User: I want to learn what makes a minibinder better against Cysteinyl-tRNA synthetase, a bacterial protein, here perhaps only one domain of it. The target sequence is MIKITEGDLTFSFPTGCQVSKYDEWSFYRKQFQPIAGGSKAIDILCVEGDTSWLIEIKDYRQYPRTKAINIDDELAIKVRDTLAGLAAAAKAANEADQRELAQKALASSQWRVVLHLEQPATKQRLWPKVPDPANLLLQPITKKLKAINARPVVCHLSNIPHYIPWTVRYE
The 69-residue starting binder is MSMLDKLVAEFEKKYPDYAPAFRKQLELFYEDKGDILGGHVDEHAYNWKKNFEKEFSKMTEEEKKAKFQ

A model of the two together, with the target as the first chain:
């Protein structure tokens, strides 16, 4: 069981997963991030069997989103840049654990992208209920990631699909 | 003409007495969901307005008045 904390959320991964905070890799921060005016990254890489999970976490419960770029565009950029970063790390990362995990991620047959999206409670009661914004974002995200066949998931604490191998707790 | 104004005008054609109440609800939708949905917010406001009309049409006039007036 490996636990990773992002803000107030703790992600717990079973022992069959190989997991790392990709955006904290020395390779990413020191070598790859500065390339071409800035390279972006998703938060967590999880290699589970023949699937490599790219996990982005956005928690707006305390602070609203202030960025002008659409979430689906931002996510697509982060995924694209992470794939490029993993390809580079597989050959050039100085840390063996980073290099080896990048190699395993690239060797898997599937990419899966997860946006873990937490949102503030609605300040005013809307009638009728608004569909879950996570469900509303799935189509544009899927369209933006079609070229890599990423089969994305948008979820939150109360709606994590059963096929996701990790659990998440608010702490 | 904003999407908000367009949707209110379309709602008003069907339910003129309730257009001010609908506008208030639509303004709350944009305030609450605009940051997350970004450039997608207009499409989803349109879809939500259709759902609003569907649910609104199921209400009796007494229910409508109690909720929106």
């Amino acid at each position: 069981m490996i636990k990773i904390t992002e803000g107030d959320l703790t992600f717990s991964f079973p022992t069959g997963c190989q997991v790392s905070k990709y955006d904290e890799w020395s390779f990413y921060r020191k070598q790859f991030q500065p390339i071409a005016g800035g390279s972006k990254a998703i938060d967590i890489l999880c290699v589970e069997g023949d699937t490599s999970w790219l996990i982005e976490i956005k928690d707006y419960r305390q602070y609203p989103r202030t960025k002008a770029i659409n979430i689906d565009d931002e996510l697509a950029i982060k995924v694209r840049d992470t794939l490029a970063g993993l390809a580079a790390a597989a050959k050039a990362a100085n840390e063996a654990d980073q290099r080896e995990l990048a190699q395993k991620a690239l060797a898997s047959s599937q990419w899966r992208v997860v946006l873990h999206l937490e949102q503030p409670a609605t300040k005013q009661r809307l009638w009728p209920k608004v569909p879950d914004p996570a469900n509303l974002l799935l189509q544009p995200i899927t369209k933006k990631l079609k070229a890599i066949n990423a089969r994305p998931v948008v979820c939150h604490l109360s709606n994590i699909p059963h096929y996701i191998p990790w659990t998440v707790r608010y702490e | 003409m904003s999407m908000l104004d367009k949707l209110v005008a379309e709602f008003e054609k069907k339910y003129p007495d309730y257009a001010p109440a609908f506008r208030k609800q639509l303004e709350l939708f944009y305030e609450d969901k605009g940051d997350i949905l970004g450039g997608h917010v207009d499409e989803h406001a349109y879809n939500w307005k259709k759902n609003f009309e569907k649910e609104f049409s199921k209400m009796t006039e007494e229910e409508k008045k109690a909720k929106f007036q």
How does it sit?

Expert: Mostly through two helices. On helix 2, the binder's F29 and K33 rest against the target's V130, and K33 also reaches P133. I36 covers Y60, I71 and Q119, while L37 meets L136 and L137. In the loop that follows, the backbone of G39 hydrogen-bonds to N70. On helix 3, H40 hydrogen-bonds to D72 and H44 touches L136. W48, F52, E55 and F56 gather around the target's W127, joined by M59, K67 and F68 from farther along the chain. Both the structures and the verdicts on binding come from computation; nothing here has been measured.

User: Start with W48Y, in helix 3. Does this variant retain less affinity for the target than the parent sequence?

Expert: No, it is predicted to hold more, so Y48 joins the parent sequence. W48 touches L126, W127, P128 and V130 and hydrogen-bonds to the backbone of P128. Y48 gives up L126 but keeps the other three, and its hydrogen bond moves to the backbone of W127. Tyrosine probably suits this spot because it is still aromatic and carries a polar hydroxyl.

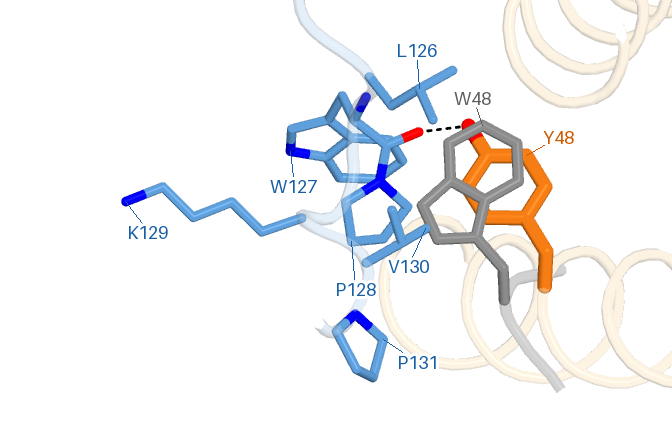
Close-up of W48Y, with the old side chain in gray, the new one in orange and target residues, including W127, P128 and V130, in blue. The close-ups each come from a single predicted structure, whose polar contacts are dashed; a bond that most other predictions lack is treated as absent in the text.

User: Next is F52P, one helical turn further along. Which direction does binding to the target take?

Expert: Sharply downward, by prediction, so F52 stays. F52 lies against the target's W127 and P128. With P52, the model no longer places the binder with any confidence, so there are no new contacts to read. The likely reason is that proline disrupts the middle of a helix.

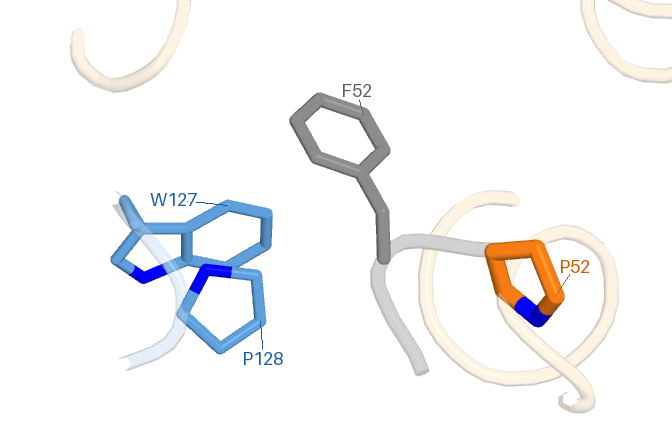
Close-up of F52P, the variant laid onto the earlier design's pose, with target residues W127 and P128.

User: I only have budget for variants that improve binding. Does the triple substitution E31L, G39T and H40N qualify?

Expert: It doesn't; predicted binding goes down, and the parent sequence is unchanged. Residue 31, on helix 2, has no steady target contact before or after. T39 keeps the backbone hydrogen bond to N70 and adds one from its side chain. N40 still hydrogen-bonds to D72 but no longer lies against D72 and P140. That smaller side chain may be part of the cost, though the three substitutions can't be separated.

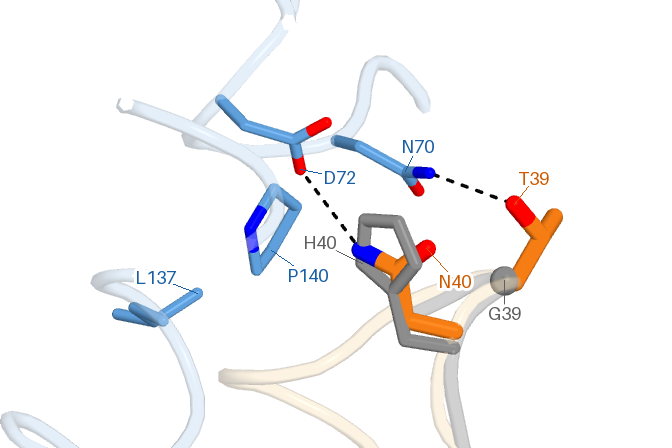
Close-up of H40N and G39T, with target residues N70, D72, L137 and P140.

User: Does pairing E43K with E55R, both in helix 3, weaken binding?

Expert: No, predicted binding looks unaffected, and the pair is not carried forward. K43 only grazes the target's Q139, where E43 had no steady contact. R55 covers the same W127 and P128 that E55 does. With so little changed at the interface, a level result is unsurprising.

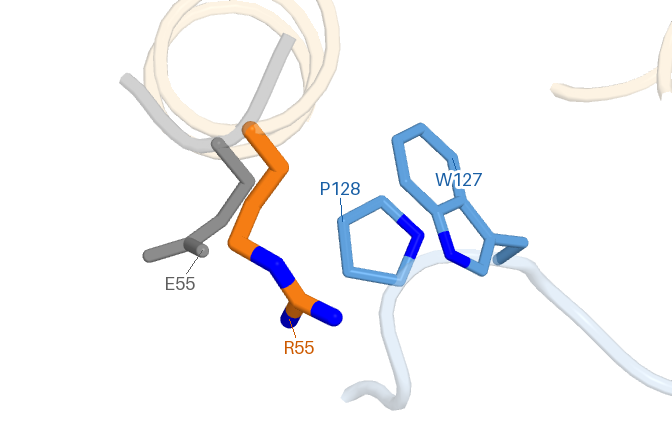
Close-up of E55R, with target residues W127 and P128.

User: Assume E31K and Y48Q were introduced together. Is binding to the target predicted to drop?

Expert: Yes, it is predicted to drop, so both residues stay as they were. K31, like E31, finds no steady contact in this pose. Q48 hydrogen-bonds to the backbone of P128, but the contacts Y48 makes with W127, P128 and V130 disappear. Losing that aromatic surface is a plausible cause, though the substitutions came as a pair.

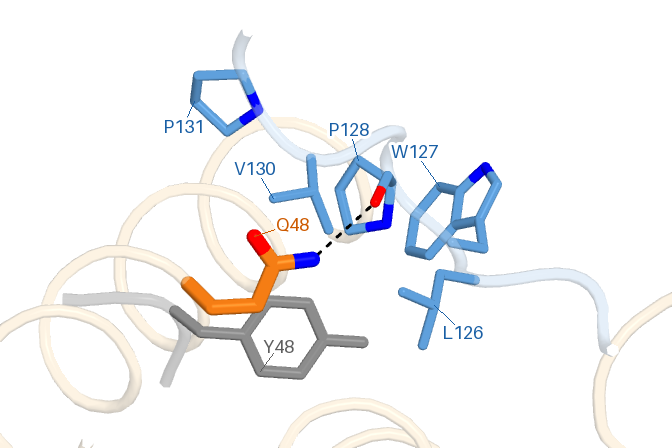
Close-up of Y48Q, with target residues including L126, W127, P128 and V130.

User: Tell me whether the variant with D32H, H40F and F52Y gains or loses affinity for the target.

Expert: It loses affinity, according to the predictions, and the parent sequence stands. H32 settles against T122, which D32 only grazes. Y52 keeps F52's contacts with W127 and P128. F40 gains N70 and still covers D72 and P140, but it cannot make H40's hydrogen bond to D72. That missing bond may matter, although three substitutions share the result.

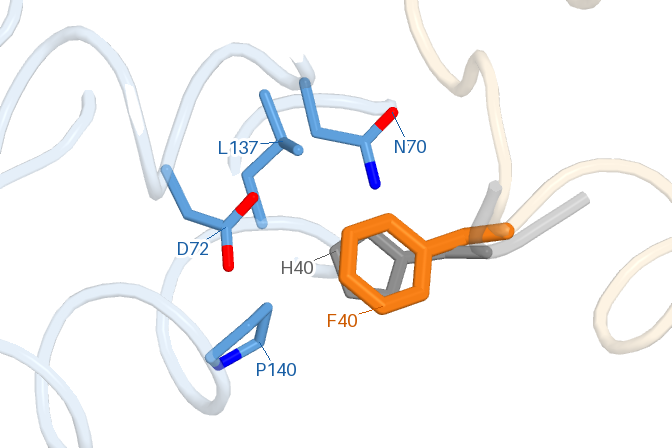
Close-up of H40F, with target residues N70, D72, L137 and P140.

User: Back to helix 2, with L28Q and D32E. Does this variant retain less affinity than the parent sequence?

Expert: No, it is predicted to retain about the same, and neither substitution is kept. L28 touches the target's Q124, whereas Q28 touches L126. E32 makes firmer contact with T122 than D32 does. These look like modest exchanges, in keeping with the flat result.

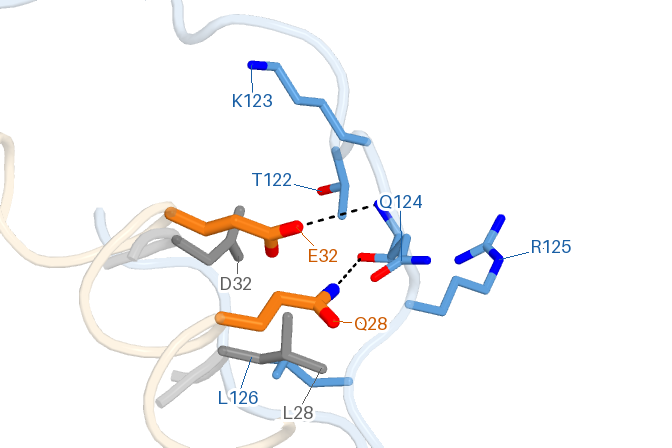
Close-up of D32E and L28Q, with target residues T122, K123, Q124, R125 and L126.

User: For the variant combining K33L, E55R and M59L, indicate the direction of any change in binding.

Expert: Upward: binding is predicted to improve, and all three enter the parent sequence. L33 keeps K33's contacts with V130 and P133, now through a greasy side chain, which probably suits those neighbors better than a charged one. R55 and L59 hold the earlier contacts with W127. Elsewhere, E31 forms a salt bridge with the target's R125, Q25 hydrogen-bonds to that residue's backbone, and L28 shifts onto it from Q124. The gain belongs to the group.

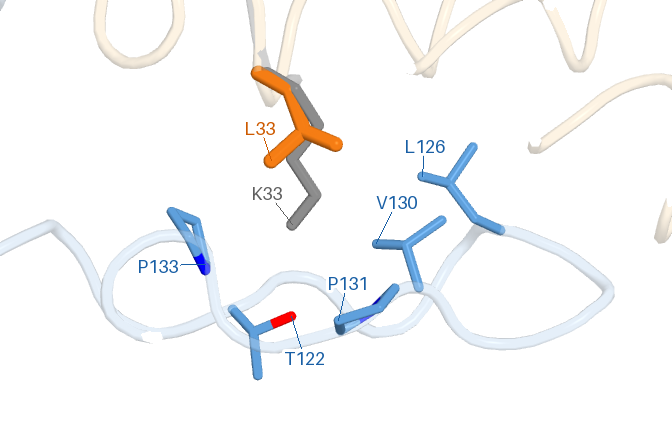
Close-up of K33L, with target residues T122, L126, V130, P131 and P133.

User: With the same budget rule, does L28F plus D35P qualify?

Expert: It qualifies; predicted binding goes up, and both are carried forward. F28 lies against R125 as L28 does, but offers a broader, aromatic surface, which may help. D35, near the end of helix 2, only grazes P64 and R65, and P35 grazes R65 alone. L37 also picks up P133. Which substitution matters more remains open.

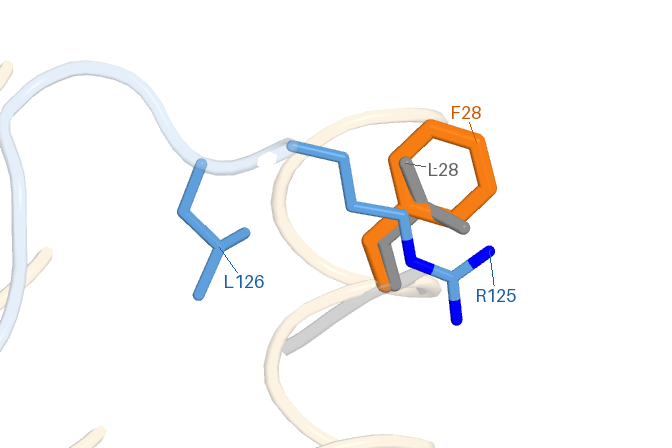
Close-up of L28F, with target residues R125 and L126.

User: Does E31V with D32N weaken binding?

Expert: Yes, it is predicted to, so the parent sequence keeps its acids. E31 and D32 both form salt bridges with the target's R125. V31 has no steady contact, and N32 only grazes T122 and K123. Removing two negative charges beside a positive one is the likely reason.

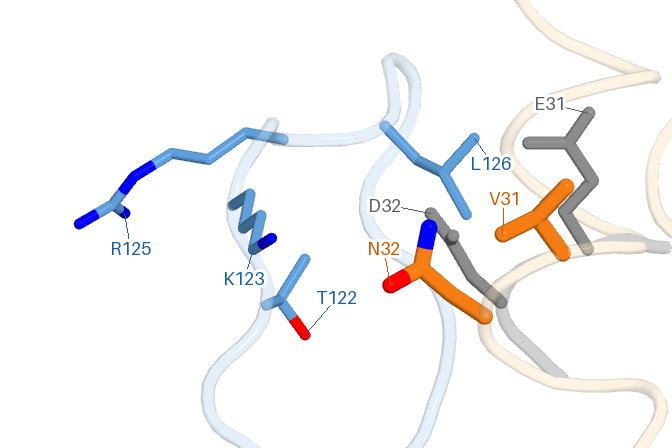
Close-up of D32N and E31V, with target residues T122, K123, R125 and L126.

User: Assume H44V and K67I were introduced. Is binding predicted to drop?

Expert: Yes, predicted to drop, and neither is adopted. The substituted residues keep their partners: V44 still meets L136, and I67 still meets W127. The differences lie elsewhere. E31 loses its salt bridge with R125, Q25 loses its hydrogen bond to that residue's backbone, and F28 moves from R125 to Q124 and L126. The weaker grip on R125 may explain the drop, but not which substitution causes it.

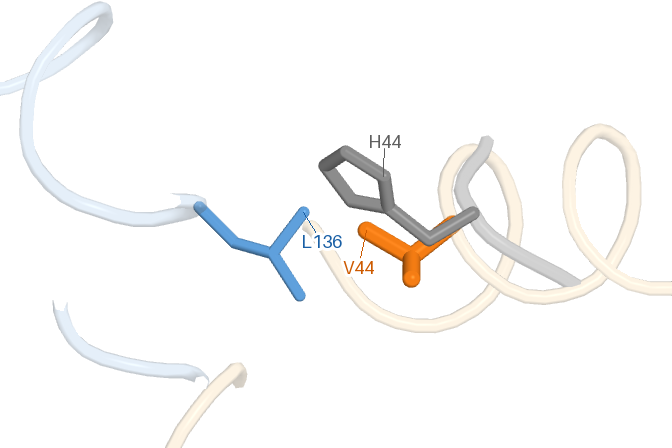
Close-up of H44V, with target residue L136.

User: Now a single substitution, D32E. Does it gain or lose affinity for the target?

Expert: It loses affinity, by prediction, so D32 remains. That is puzzling from the contacts alone. E32 keeps the salt bridge with R125 and lies against it too, while F28 gains L126 and L37 gains L137. Nothing in the listed contacts explains the loss.

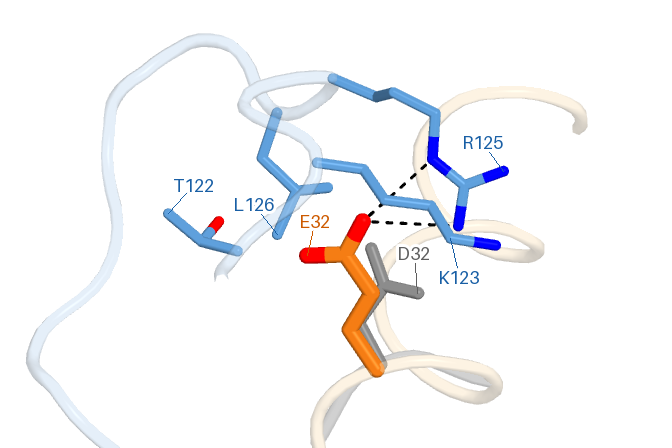
Close-up of D32E, with target residues T122, K123, R125 and L126.

User: Take Q25Y, Y48L and L59Y together. Does this variant retain less affinity than the parent sequence?

Expert: Yes, far less, according to the predictions, and the parent sequence stays put. Q25 hydrogen-bonds to the backbones of R125 and W127. Y25 instead covers L126, W127 and P128 and bonds to the backbone of P128. L48 touches only P131, losing everything Y48 held, while Y59 stays on W127. F28's contact with R125 and E31's salt bridge also go. Losing the polar and charged links is a reasonable suspect, but no single substitution can be blamed.

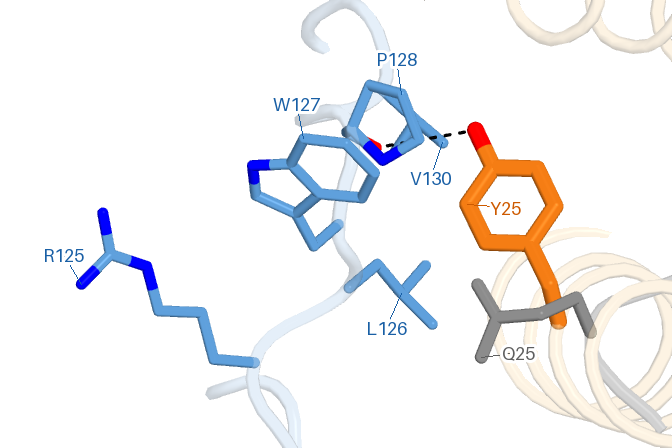
Close-up of Q25Y, with target residues R125, L126, W127, P128 and V130.

User: For D32G, L33Y and F56Y, which direction does binding take?

Expert: Steeply downward in the predictions, so none is kept. Y33 actually touches more than L33: L126, V130, P131, P133 and L136, plus hydrogen bonds to the backbones of V130 and P131. Y56 stays on W127. G32, however, only grazes P133, and the salt bridges from both D32 and E31 to R125 are gone. That lost charge pairing may outweigh the added contact.

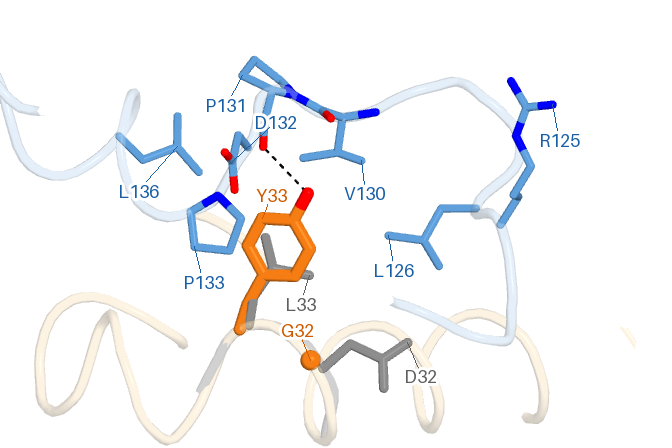
Close-up of L33Y and D32G, with target residues including R125, V130, P131 and P133.

User: Does E31K, on its own, qualify as an improvement?

Expert: It doesn't; predicted binding goes down, and E31 stays. E31 pairs with the target's R125, while K31 puts a second positive charge close to it. Repulsion between like charges is the probable reason, and here no other substitution clouds the picture.

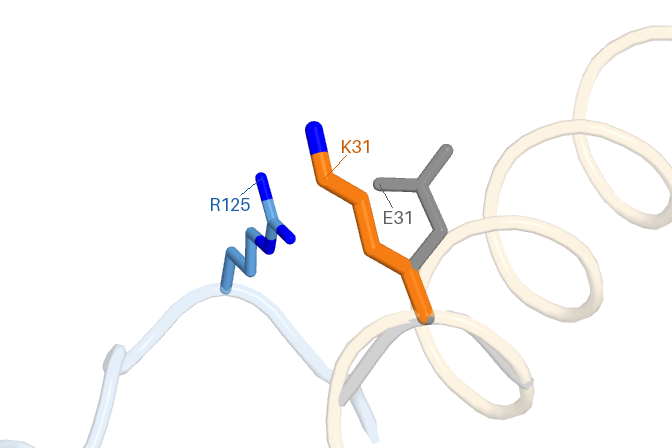
Close-up of E31K, with target residue R125.

User: Does G38L together with H44M weaken binding?

Expert: Yes, it is predicted to, and the parent sequence is kept. G38, in the loop between helices 2 and 3, only grazes N70; L38 rests squarely against it. M44 has a looser hold on L136 than H44. Meanwhile I36 loses P133 and L137, and L37 trades P133 for L137. The bulkier loop residue may disturb its neighbors, but the pair leaves that unsettled.

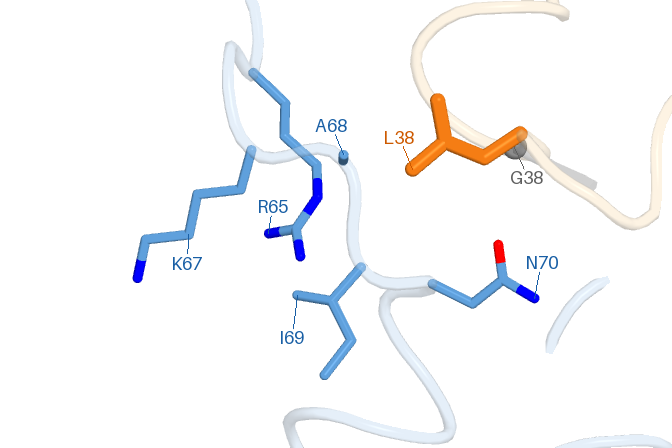
Close-up of G38L, with target residues R65, K67, A68, I69 and N70.

User: Assume H40Y were introduced. Is binding to the target predicted to drop?

Expert: No, it is predicted to stay level, so H40 is retained. Y40 keeps the hydrogen bond to D72 and the contacts with D72 and P140, and adds N70. Keeping both the polar link and the ring probably explains why little changes.

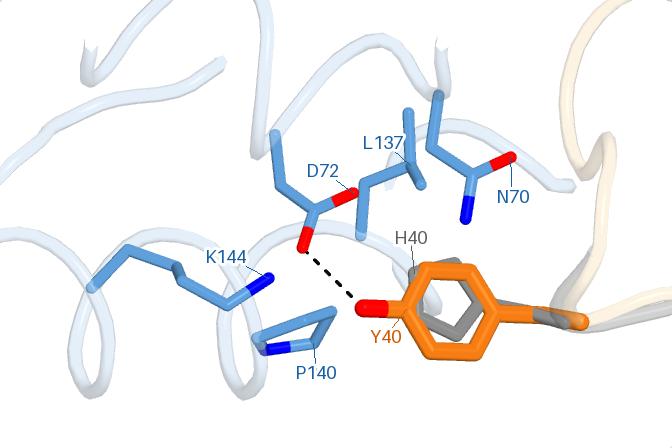
Close-up of H40Y, with target residues N70, D72, L137, P140 and K144.

User: And L33I, I36N and F56H: does that variant gain or lose affinity?

Expert: It loses a great deal, by prediction, and the parent sequence stands. I36 touches Y60, I71, L117, Q119, P133 and L137; N36 keeps only Q119, with a hydrogen bond to it. I33 holds V130 and P133 and adds L126, and H56 stays on W127. Putting a polar side chain among greasy neighbors is the likeliest problem, though the three came together.

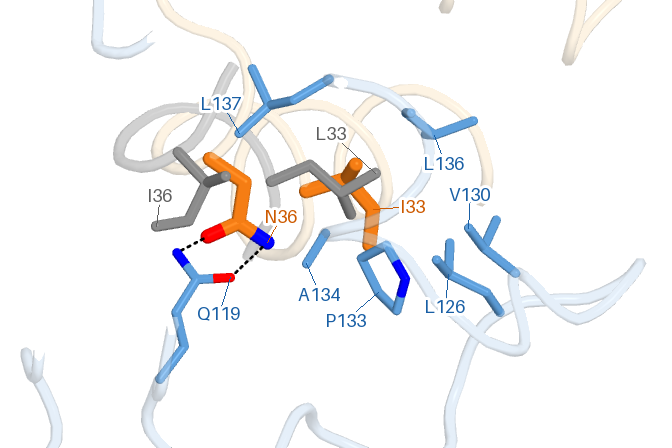
Close-up of I36N and L33I, with target residues including Q119, V130, P133 and L137.

User: Which design is best overall, then?

Expert: The parent sequence as it now stands, carrying L28F, K33L, D35P, W48Y, E55R and M59L. It is predicted to bind far better than the starting design, with a confidently modelled interface. The full sequence is MSMLDKLVAEFEKKYPDYAPAFRKQLEFFYEDLGPILGGHVDEHAYNYKKNFEKRFSKLTEEEKKAKFQ

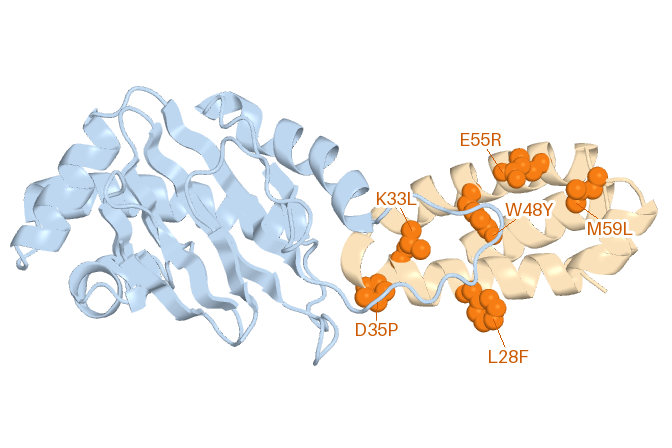
The whole final complex, with the target in pale blue, the binder in pale orange and the side chains that differ from the start as orange spheres.

User: What does this target want from a binder?

Expert: The predictions favor a greasy, aromatic surface edged with a few well-placed polar and charged groups.

Around the target's W127 and P128, they favor aromatics at binder positions 48, 52 and 56. Tyrosine is the best residue tried at 48; glutamine and leucine both appear in losing combinations. Position 52 should avoid proline. R55 and L59 also fit here, though their share of the gain is unresolved.

Facing V130, P133 and the pocket around I71 and L117, leucine at 33 and isoleucine at 36 look best, with F29 and L37 alongside. Asparagine at 36 is best avoided, with the caution that it was only tried in company.

Near the target's R125, E31 should stay negative: lysine there is predicted to hurt by itself. D32 is also favored, and even glutamate does worse in the final setting, for reasons the contacts don't show. F28 and the side chain of Q25 complete this patch.

At the far edge, position 40 seems to need both a hydrogen bond to D72 and a ring against P140, which histidine and tyrosine each supply. The glycines at 38 and 39 and H44 are safest left alone, since their replacements appear only in losing combinations.